Client: The target is a bacterial putative phosphotransferase enzyme IIB component.

Target sequence: MFYFSSLGETMIQLLRVDHRLLHGQVAVSWVQGLHSDCVFCVGDKIANDPVWKTTLKLGKPAGCKLVIKDMAHAIEAINSGVTDKYRMLISVQTIAEAKQLVEGCPQIKSINLGNTKASPTTKEVARQVFLEPEEFDMLRELVDKGVEVEVRPLADDPKIDARTFL

Starting minibinder: NDDDEFADNNPLDIFRRRLKRENSPEAQRILSELQQIQQGLQDIFDAGDARVAQLIAEGDYEAAEILKTSVHAAIARILESLKRAVA

Structure prediction before any mutation:
């Protein structure tokens, strides 16, 4: 056992909300841009659906590990340090799930809003980002606690601070 | 369950790694086609879930269960066929 990750380097490169979890060329672009070696999909629904898990693995970026865990086991794994050896992209389907991770894992201080699901009751706040009324409340609570919430379509794009629409 | 990260012997993973290492225009096209297939399967999951929710709201719980099971079975067969094709 020779080392920790570099001084000043975070193990978690991004926490992204994407209702499809691992979606197409966008996920590949982020993995390449962040130099991720692990994609960590977190959700109770996906963790308990073997067919959906296999479908998700079909889209896995080449040369990257894919880990799928329910919320409780994901929080435990992150907090125990067993994931510290990875450059992780964490993906969740919903803002509520992202909030659970942030509240359970002190090292997570930023949320990327990538791709959320539209419904008759949502409001579009950025391209492909739709928020329910209760999701505005969740994000405002997180921002008030000092959590960064941002929209960035691609890794090289400038961040759009969610406070512009909260 | 929590060991999904160790499915490295999956024929599709091996095939994808070979294509990525080759990095030819044809290999890139095939990788793009696999991503499109995954997206199509996810679309089928989403449509099935939406219809299941409608059936539940209408009180037709038996039809909802049959549909959910049928969608999962169909996707599983497609995935197995793909694994055999690239093996």
């Amino acid at each position: 056992m020779f080392y920790f990750s570099s001084l000043g380097e975070t193990m978690i490169q991004l926490l992204r909300v994407d209702h499809r979890l691992l979606h197409g060329q966008v996920a590949v672009s982020w993995v390449q841009g962040l130099h991720s070696d692990c994609v960590f999909c977190v959700g109770d629904k996906i963790a308990n659906d073997p067919v959906w898990k296999t479908t998700l693995k079909l889209g896995k970026p080449a040369g990257c590990k894919l880990v799928i865990k329910d919320m409780a086991h994901a929080i435990e794994a992150i907090n125990s340090g067993v994931t510290d050896k990875y450059r992780m992209l964490i993906s969740v389907q919903t803002i509520a799930e992202a909030k659970q991770l942030v509240e359970g894992c002190p090292q997570i201080k930023s949320i990327n809003l990538g791709n959320t699901k539209a419904s008759p009751t949502t409001k579009e706040v950025a391209r492909q980002v739709f928020l329910e009324p209760e999701e505005f409340d969740m994000l405002r609570e997180l921002v008030d606690k000092g959590v960064e919430v941002e929209v960035r379509p691609l890794a090289d794009d400038p961040k759009i601070d969610a406070r512009t629409f909260l | 369950n929590d060991d999904d990260e160790f499915a490295d012997n999956n024929p599709l993973d091996i095939f994808r790694r070979r294509l990525k290492r080759e990095n030819s225009p044809e290999a890139q096209r095939i990788l793009s086609e696999l991503q499109q297939i995954q997206q199509g399967l996810q679309d089928i999951f989403d449509a099935g879930d939406a219809r299941v929710a409608q059936l539940i709201a209408e009180g037709d719980y038996e039809a909802a269960e049959i549909l959910k099971t049928s969608v999962h079975a169909a996707i599983a067969r497609i995935l197995e066929s793909l694994k055999r094709a690239v093996a």

Consultant: Every structure and binding outcome here comes from computation rather than experiment.

Client: Suppose Arg16Ile + Gln35Met + Leu79Tyr are present. Does this become a poorer binder?

Consultant: Yes, it is predicted to be poorer. In the starting design, our baseline, Arg16 on helix 1 hydrogen-bonds to the backbone of target Leu58 and Lys60. Gln35 on helix 2 grazes the target, and Leu79 on helix 3 rests against target Thr54 and Thr55. The variant has no reliable pose, so the cause is unclear.

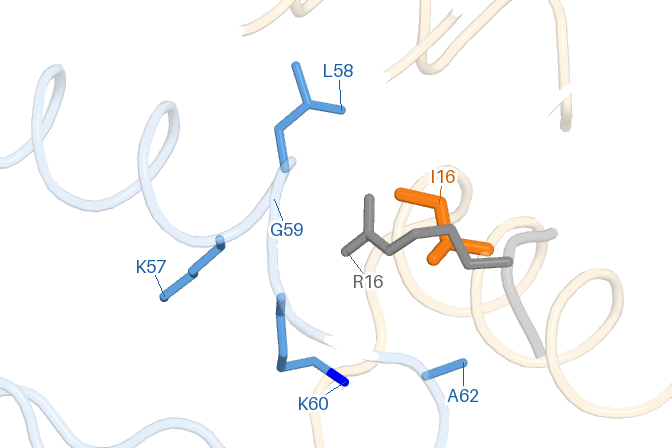
Arg16Ile near target Lys57, Leu58 and Lys60, with the old side chain gray, the new one orange and target residues blue. These views use one predicted model apiece and draw its polar contacts as dashes; the text counts only contacts that most of the models share.

Client: Would you expect Ala7Ser + Gln38Ile to help the binder engage?

Consultant: No, it is expected to hinder engagement. Loop residue Ala7 has no stable contact, whereas Gln38 on helix 2 lies against target Thr55, Leu58 and Gly59. Losing that glutamine is the likelier cause, though no dependable pose shows it.

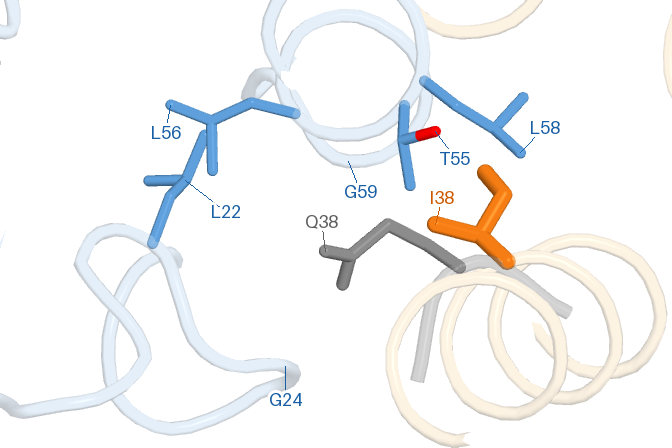
Gln38Ile beside target Thr55, Leu58 and Gly59.

Client: Quick question: does Glu5Val + Asp13Glu + Arg17Gly improve binding?

Consultant: No, predicted binding is worse. Loop residue Glu5 touches target Val67, while Asp13 and Arg17 on helix 1 only skim the target. Glycine may destabilize that helix, but the variant cannot be placed with confidence.

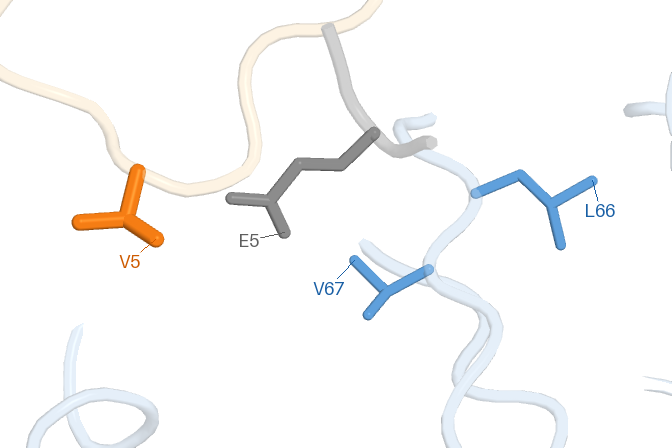
Glu5Val beside target Leu66 and Val67.

Client: What happens when the binder carries Asp4Asn?

Consultant: Modelled binding stays about level. Neither side chain holds a contact from this loop position. The salt bridge from binder Asp2 to target Lys69 disappears at no apparent cost, and the baseline stands.

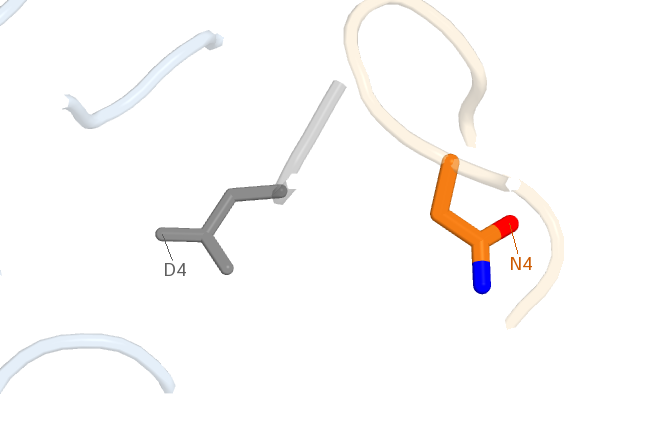
Asp4Asn, with no target residue near enough to draw.

Client: In what direction, if any, does Asp4Thr + Asp43Gln + Phe45Val move binding?

Consultant: Downward, in the prediction. On the baseline's helix 2, Asp43 pairs with target Arg20, and Phe45 covers target Val51, Trp52 and Thr55. Removing a charge and shrinking a hydrophobic side chain could both hurt, but this step gives no trustworthy pose and cannot separate them.

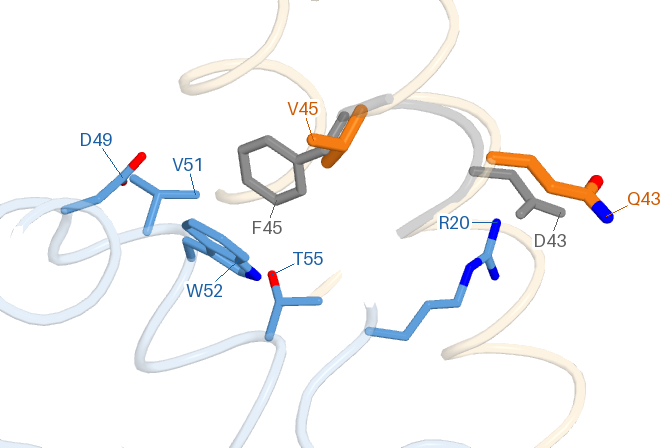
Phe45Val and Asp43Gln near target Arg20, Val51, Trp52 and Thr55.

Client: Suppose Asp2Gly is present. Is the binder poorer?

Consultant: No, it is predicted to be about as good. The loop gives up its salt bridge to target Lys69, again suggesting that this pairing matters little. The starting design remains the baseline.

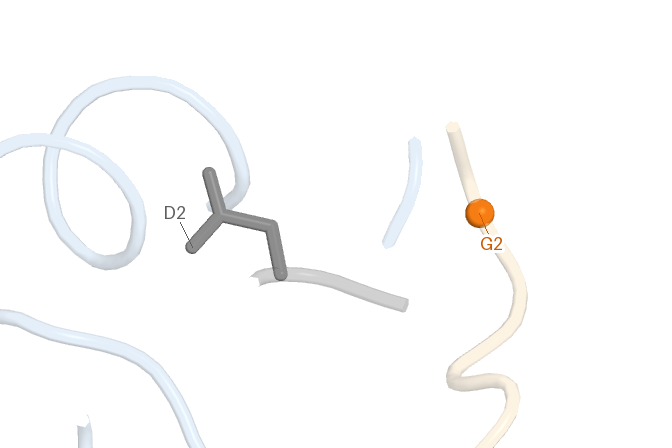
Asp2Gly, with no target residue within drawing range.

Client: Would you expect Arg16Ile + Gln35Phe to help?

Consultant: Yes, the predicted gain is large, and this becomes the baseline. Where Gln35 hardly reaches the target, Phe35 settles against its Gly24, Val28 and Gly59. Glycines leave backbone exposed, which can suit a flat ring. Ile16 only brushes target Leu58, giving up arginine's hydrogen bonds but removing a positive charge near target Lys60.

The binder also shifts: its Asp13 pairs with target Lys57, and its Gln38 hydrogen-bonds to the backbone of target Leu22. Arg16Ile also appears in the unfavorable first step, which hints at Phe35, but neither replacement is isolated.

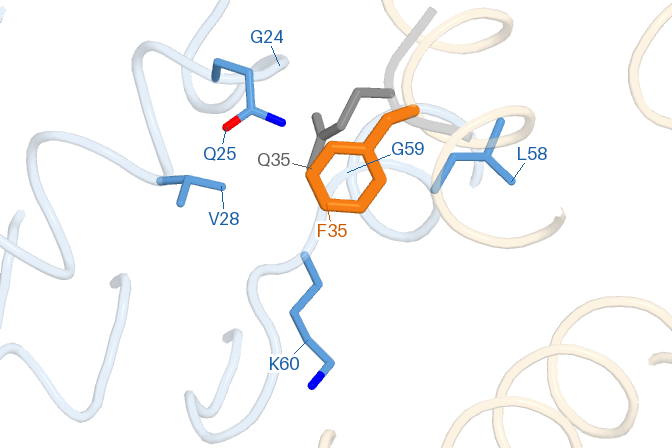
Gln35Phe beside target Gly24, Val28 and Gly59.

Client: Does Gln42Phe make it bind better?

Consultant: Yes, computed binding rises sharply, giving a new baseline. Gln42 on helix 2 already meets target Arg20 and Trp52. Phe42 keeps both, hydrogen-bonds to that arginine through its own backbone, and adds target His23 and Thr55. A larger hydrophobic side chain probably fills this partly aromatic site better.

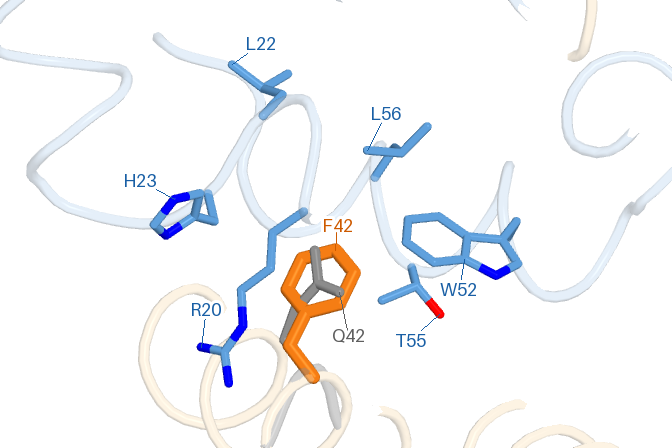
Gln42Phe among target Arg20, His23, Trp52 and Thr55.

Client: What happens with Phe42Ile?

Consultant: Predicted binding deteriorates, so Phe42 stays. Isoleucine touches the same residues, but the backbone hydrogen bond to target Arg20 is lost, as is binder Gln38's bond to the backbone of target Thr55. A side chain that branches right beside the backbone may fit less well here.

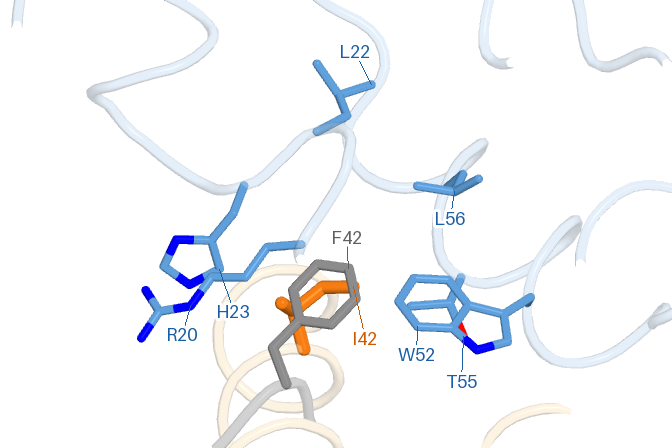
Phe42Ile among target Arg20, His23, Trp52 and Thr55.

Client: Which way, if any, does Phe6Asp + Lys20His + Phe42Leu move binding?

Consultant: Upward, as modelled, and all three enter the baseline. In the loop, Asp6 trades phenylalanine's broader packing for contact and a salt bridge with target Lys53. On helix 1, His20 rests against target Lys60, losing lysine's hydrogen bond to that backbone but probably easing charge repulsion. Leu42 keeps phenylalanine's contacts, and binder Ile16 and Leu34 close onto target Leu58. This step alone cannot apportion the credit.

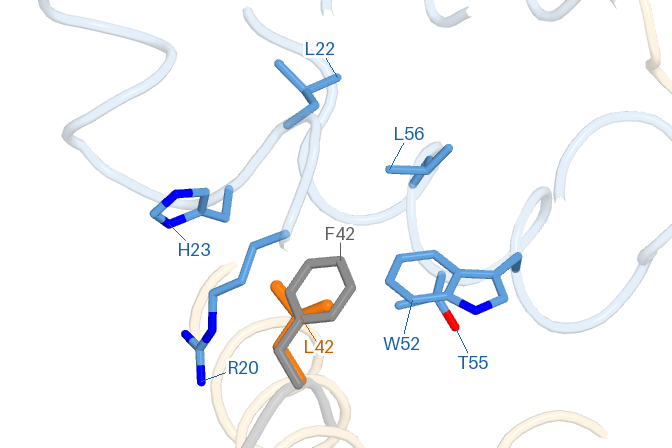
Phe42Leu among target Arg20, His23, Trp52 and Thr55.

Client: Suppose Asp4Met + Leu12Phe + Asp46Tyr are present. Is the binder poorer?

Consultant: Yes, far poorer by prediction. Met4 gains packing around target Phe40 and Val67, and position 12 on helix 1 still meets target Leu58. Tyr46 on helix 2 contacts target His19, Arg20 and Trp52, but forfeits aspartate's salt bridge to that arginine. The binder moves, and its Glu5 and Asp6 lose their bridges to target Lys69 and Lys53. Added packing may not repay the lost charge pairs.

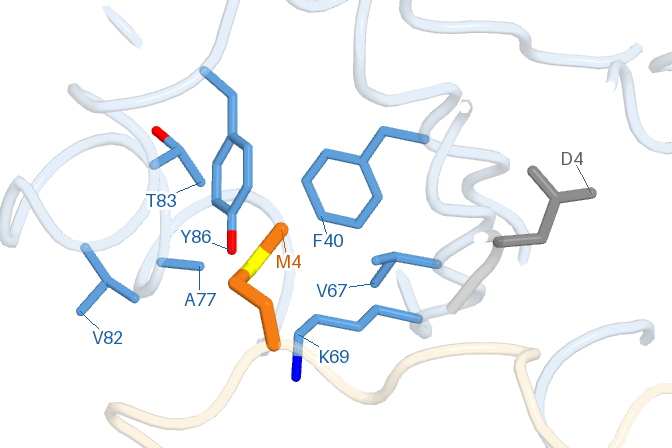
Asp4Met near target Phe40, Val67, Thr83 and Tyr86.

Client: Would you expect Leu42Phe to help?

Consultant: No, predicted engagement seems unaffected, so Leu42 stays. Both side chains reach target Arg20, His23, Trp52 and Thr55. Their similarity suggests that the earlier gain comes from Phe6Asp, Lys20His or both. Phe42 also lacks the backbone hydrogen bond this time, so losing that bond is unlikely to explain isoleucine's result by itself.

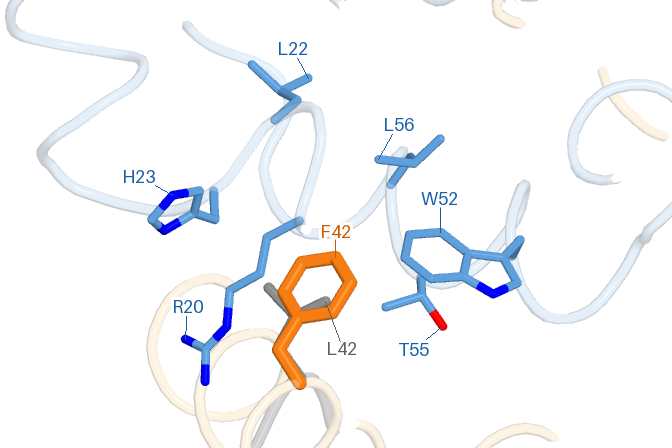
Leu42Phe among target Arg20, His23, Trp52 and Thr55.

Client: Does Asp3Tyr + Leu12Ile improve binding?

Consultant: No, computed binding stays about the same, and so does the baseline. Loop position 3 goes from grazing target Lys65 to lying against target Val67 and Lys69, while position 12 switches from target Leu58 to Thr54. Binder Asp8 gains a salt bridge and Glu5 loses one, so the changes may cancel.

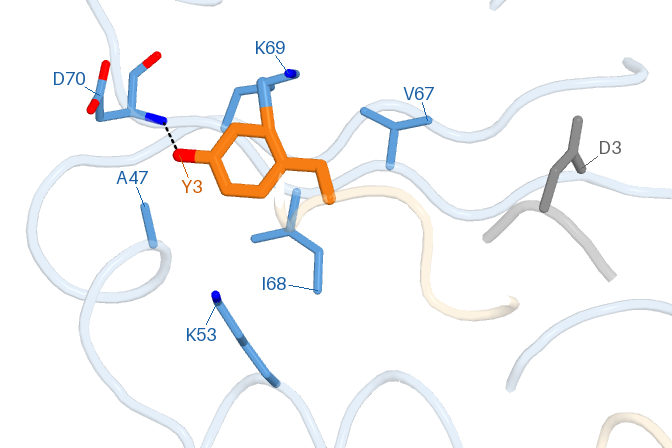
Asp3Tyr beside target Val67, Ile68 and Lys69.

Client: What happens when the binder carries Ala57Val?

Consultant: Binding is expected to stay level, and the replacement is not kept. Either side chain on helix 2 touches target Pro120, so the extra bulk finds no new partner. Binder Glu5 and Asp6 lose their salt bridges without evident penalty, suggesting that neither bridge is essential.

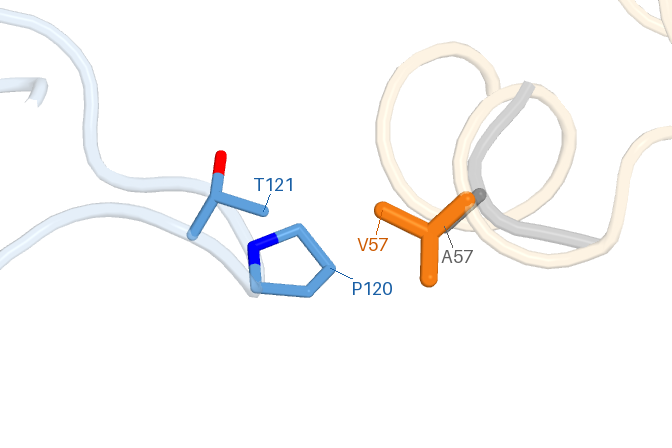
Ala57Val beside target Pro120 and Thr121.

Client: In what direction, if any, does Gln38Phe + His72Asn + Leu79Ile move binding?

Consultant: Downward, by prediction. Phe38 still meets target Thr55 and Leu58, but cannot make glutamine's hydrogen bonds to the backbone of target Leu22 and Thr55. On helix 3, Asn72 loses histidine's hold on target Asp49 and Val51. Ile79 only skims target Val51, whereas leucine lies against both it and Thr54. The pose also shifts, and any of these losses could contribute.

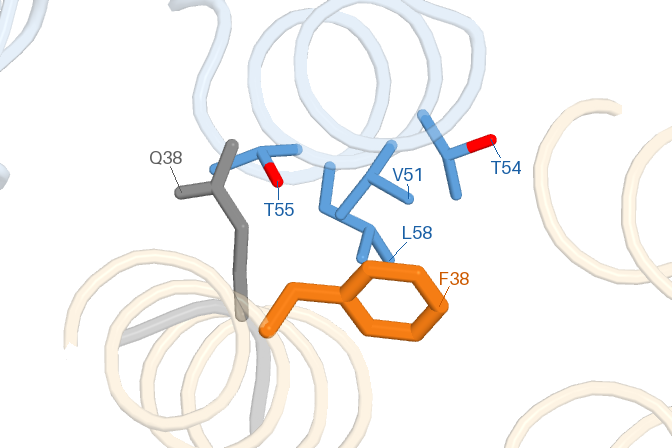
Gln38Phe near target Thr54, Thr55 and Leu58.

Client: Which design ranks best overall?

Consultant: The one carrying Phe6Asp + Arg16Ile + Lys20His + Gln35Phe + Gln42Leu. It is predicted to bind far better than the start, with a confidently modelled interface.

Its sequence: NDDDEDADNNPLDIFIRRLHRENSPEAQRILSELFQIQQGLLDIFDAGDARVAQLIAEGDYEAAEILKTSVHAAIARILESLKRAVA

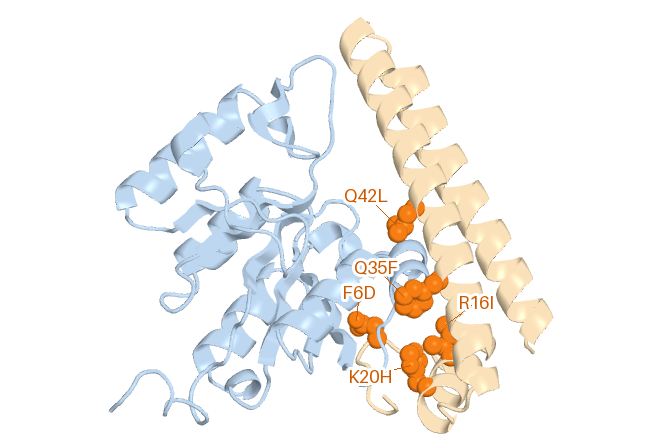
The whole final complex, with the target pale blue, the binder pale orange and side chains that differ from the start as orange spheres.

Client: What does this target want from a binder?

Consultant: The predictions favor an interface centered on binder helix 2. The clearest preference is leucine or phenylalanine at position 42, against target Arg20, His23, Trp52 and Thr55.

The other evidence comes from combined replacements. It supports an aromatic ring at 35 over target Gly24 and Gly59, glutamine at 38 for bonding to target backbone, aspartates at 43 and 46 facing target Arg20, and phenylalanine at 45 against target Trp52. On the flanks, binder Ile16 and His20 appear to suit the target's Lys57 to Lys60 stretch, and binder His72 and Leu79 the patch around target Val51. The binder's opening loop tolerates several changes.

The predictions argue against glutamine or isoleucine at 42 and, less directly, against positive charges near target Lys60 or trading the polar contacts of helix 2 for bulk.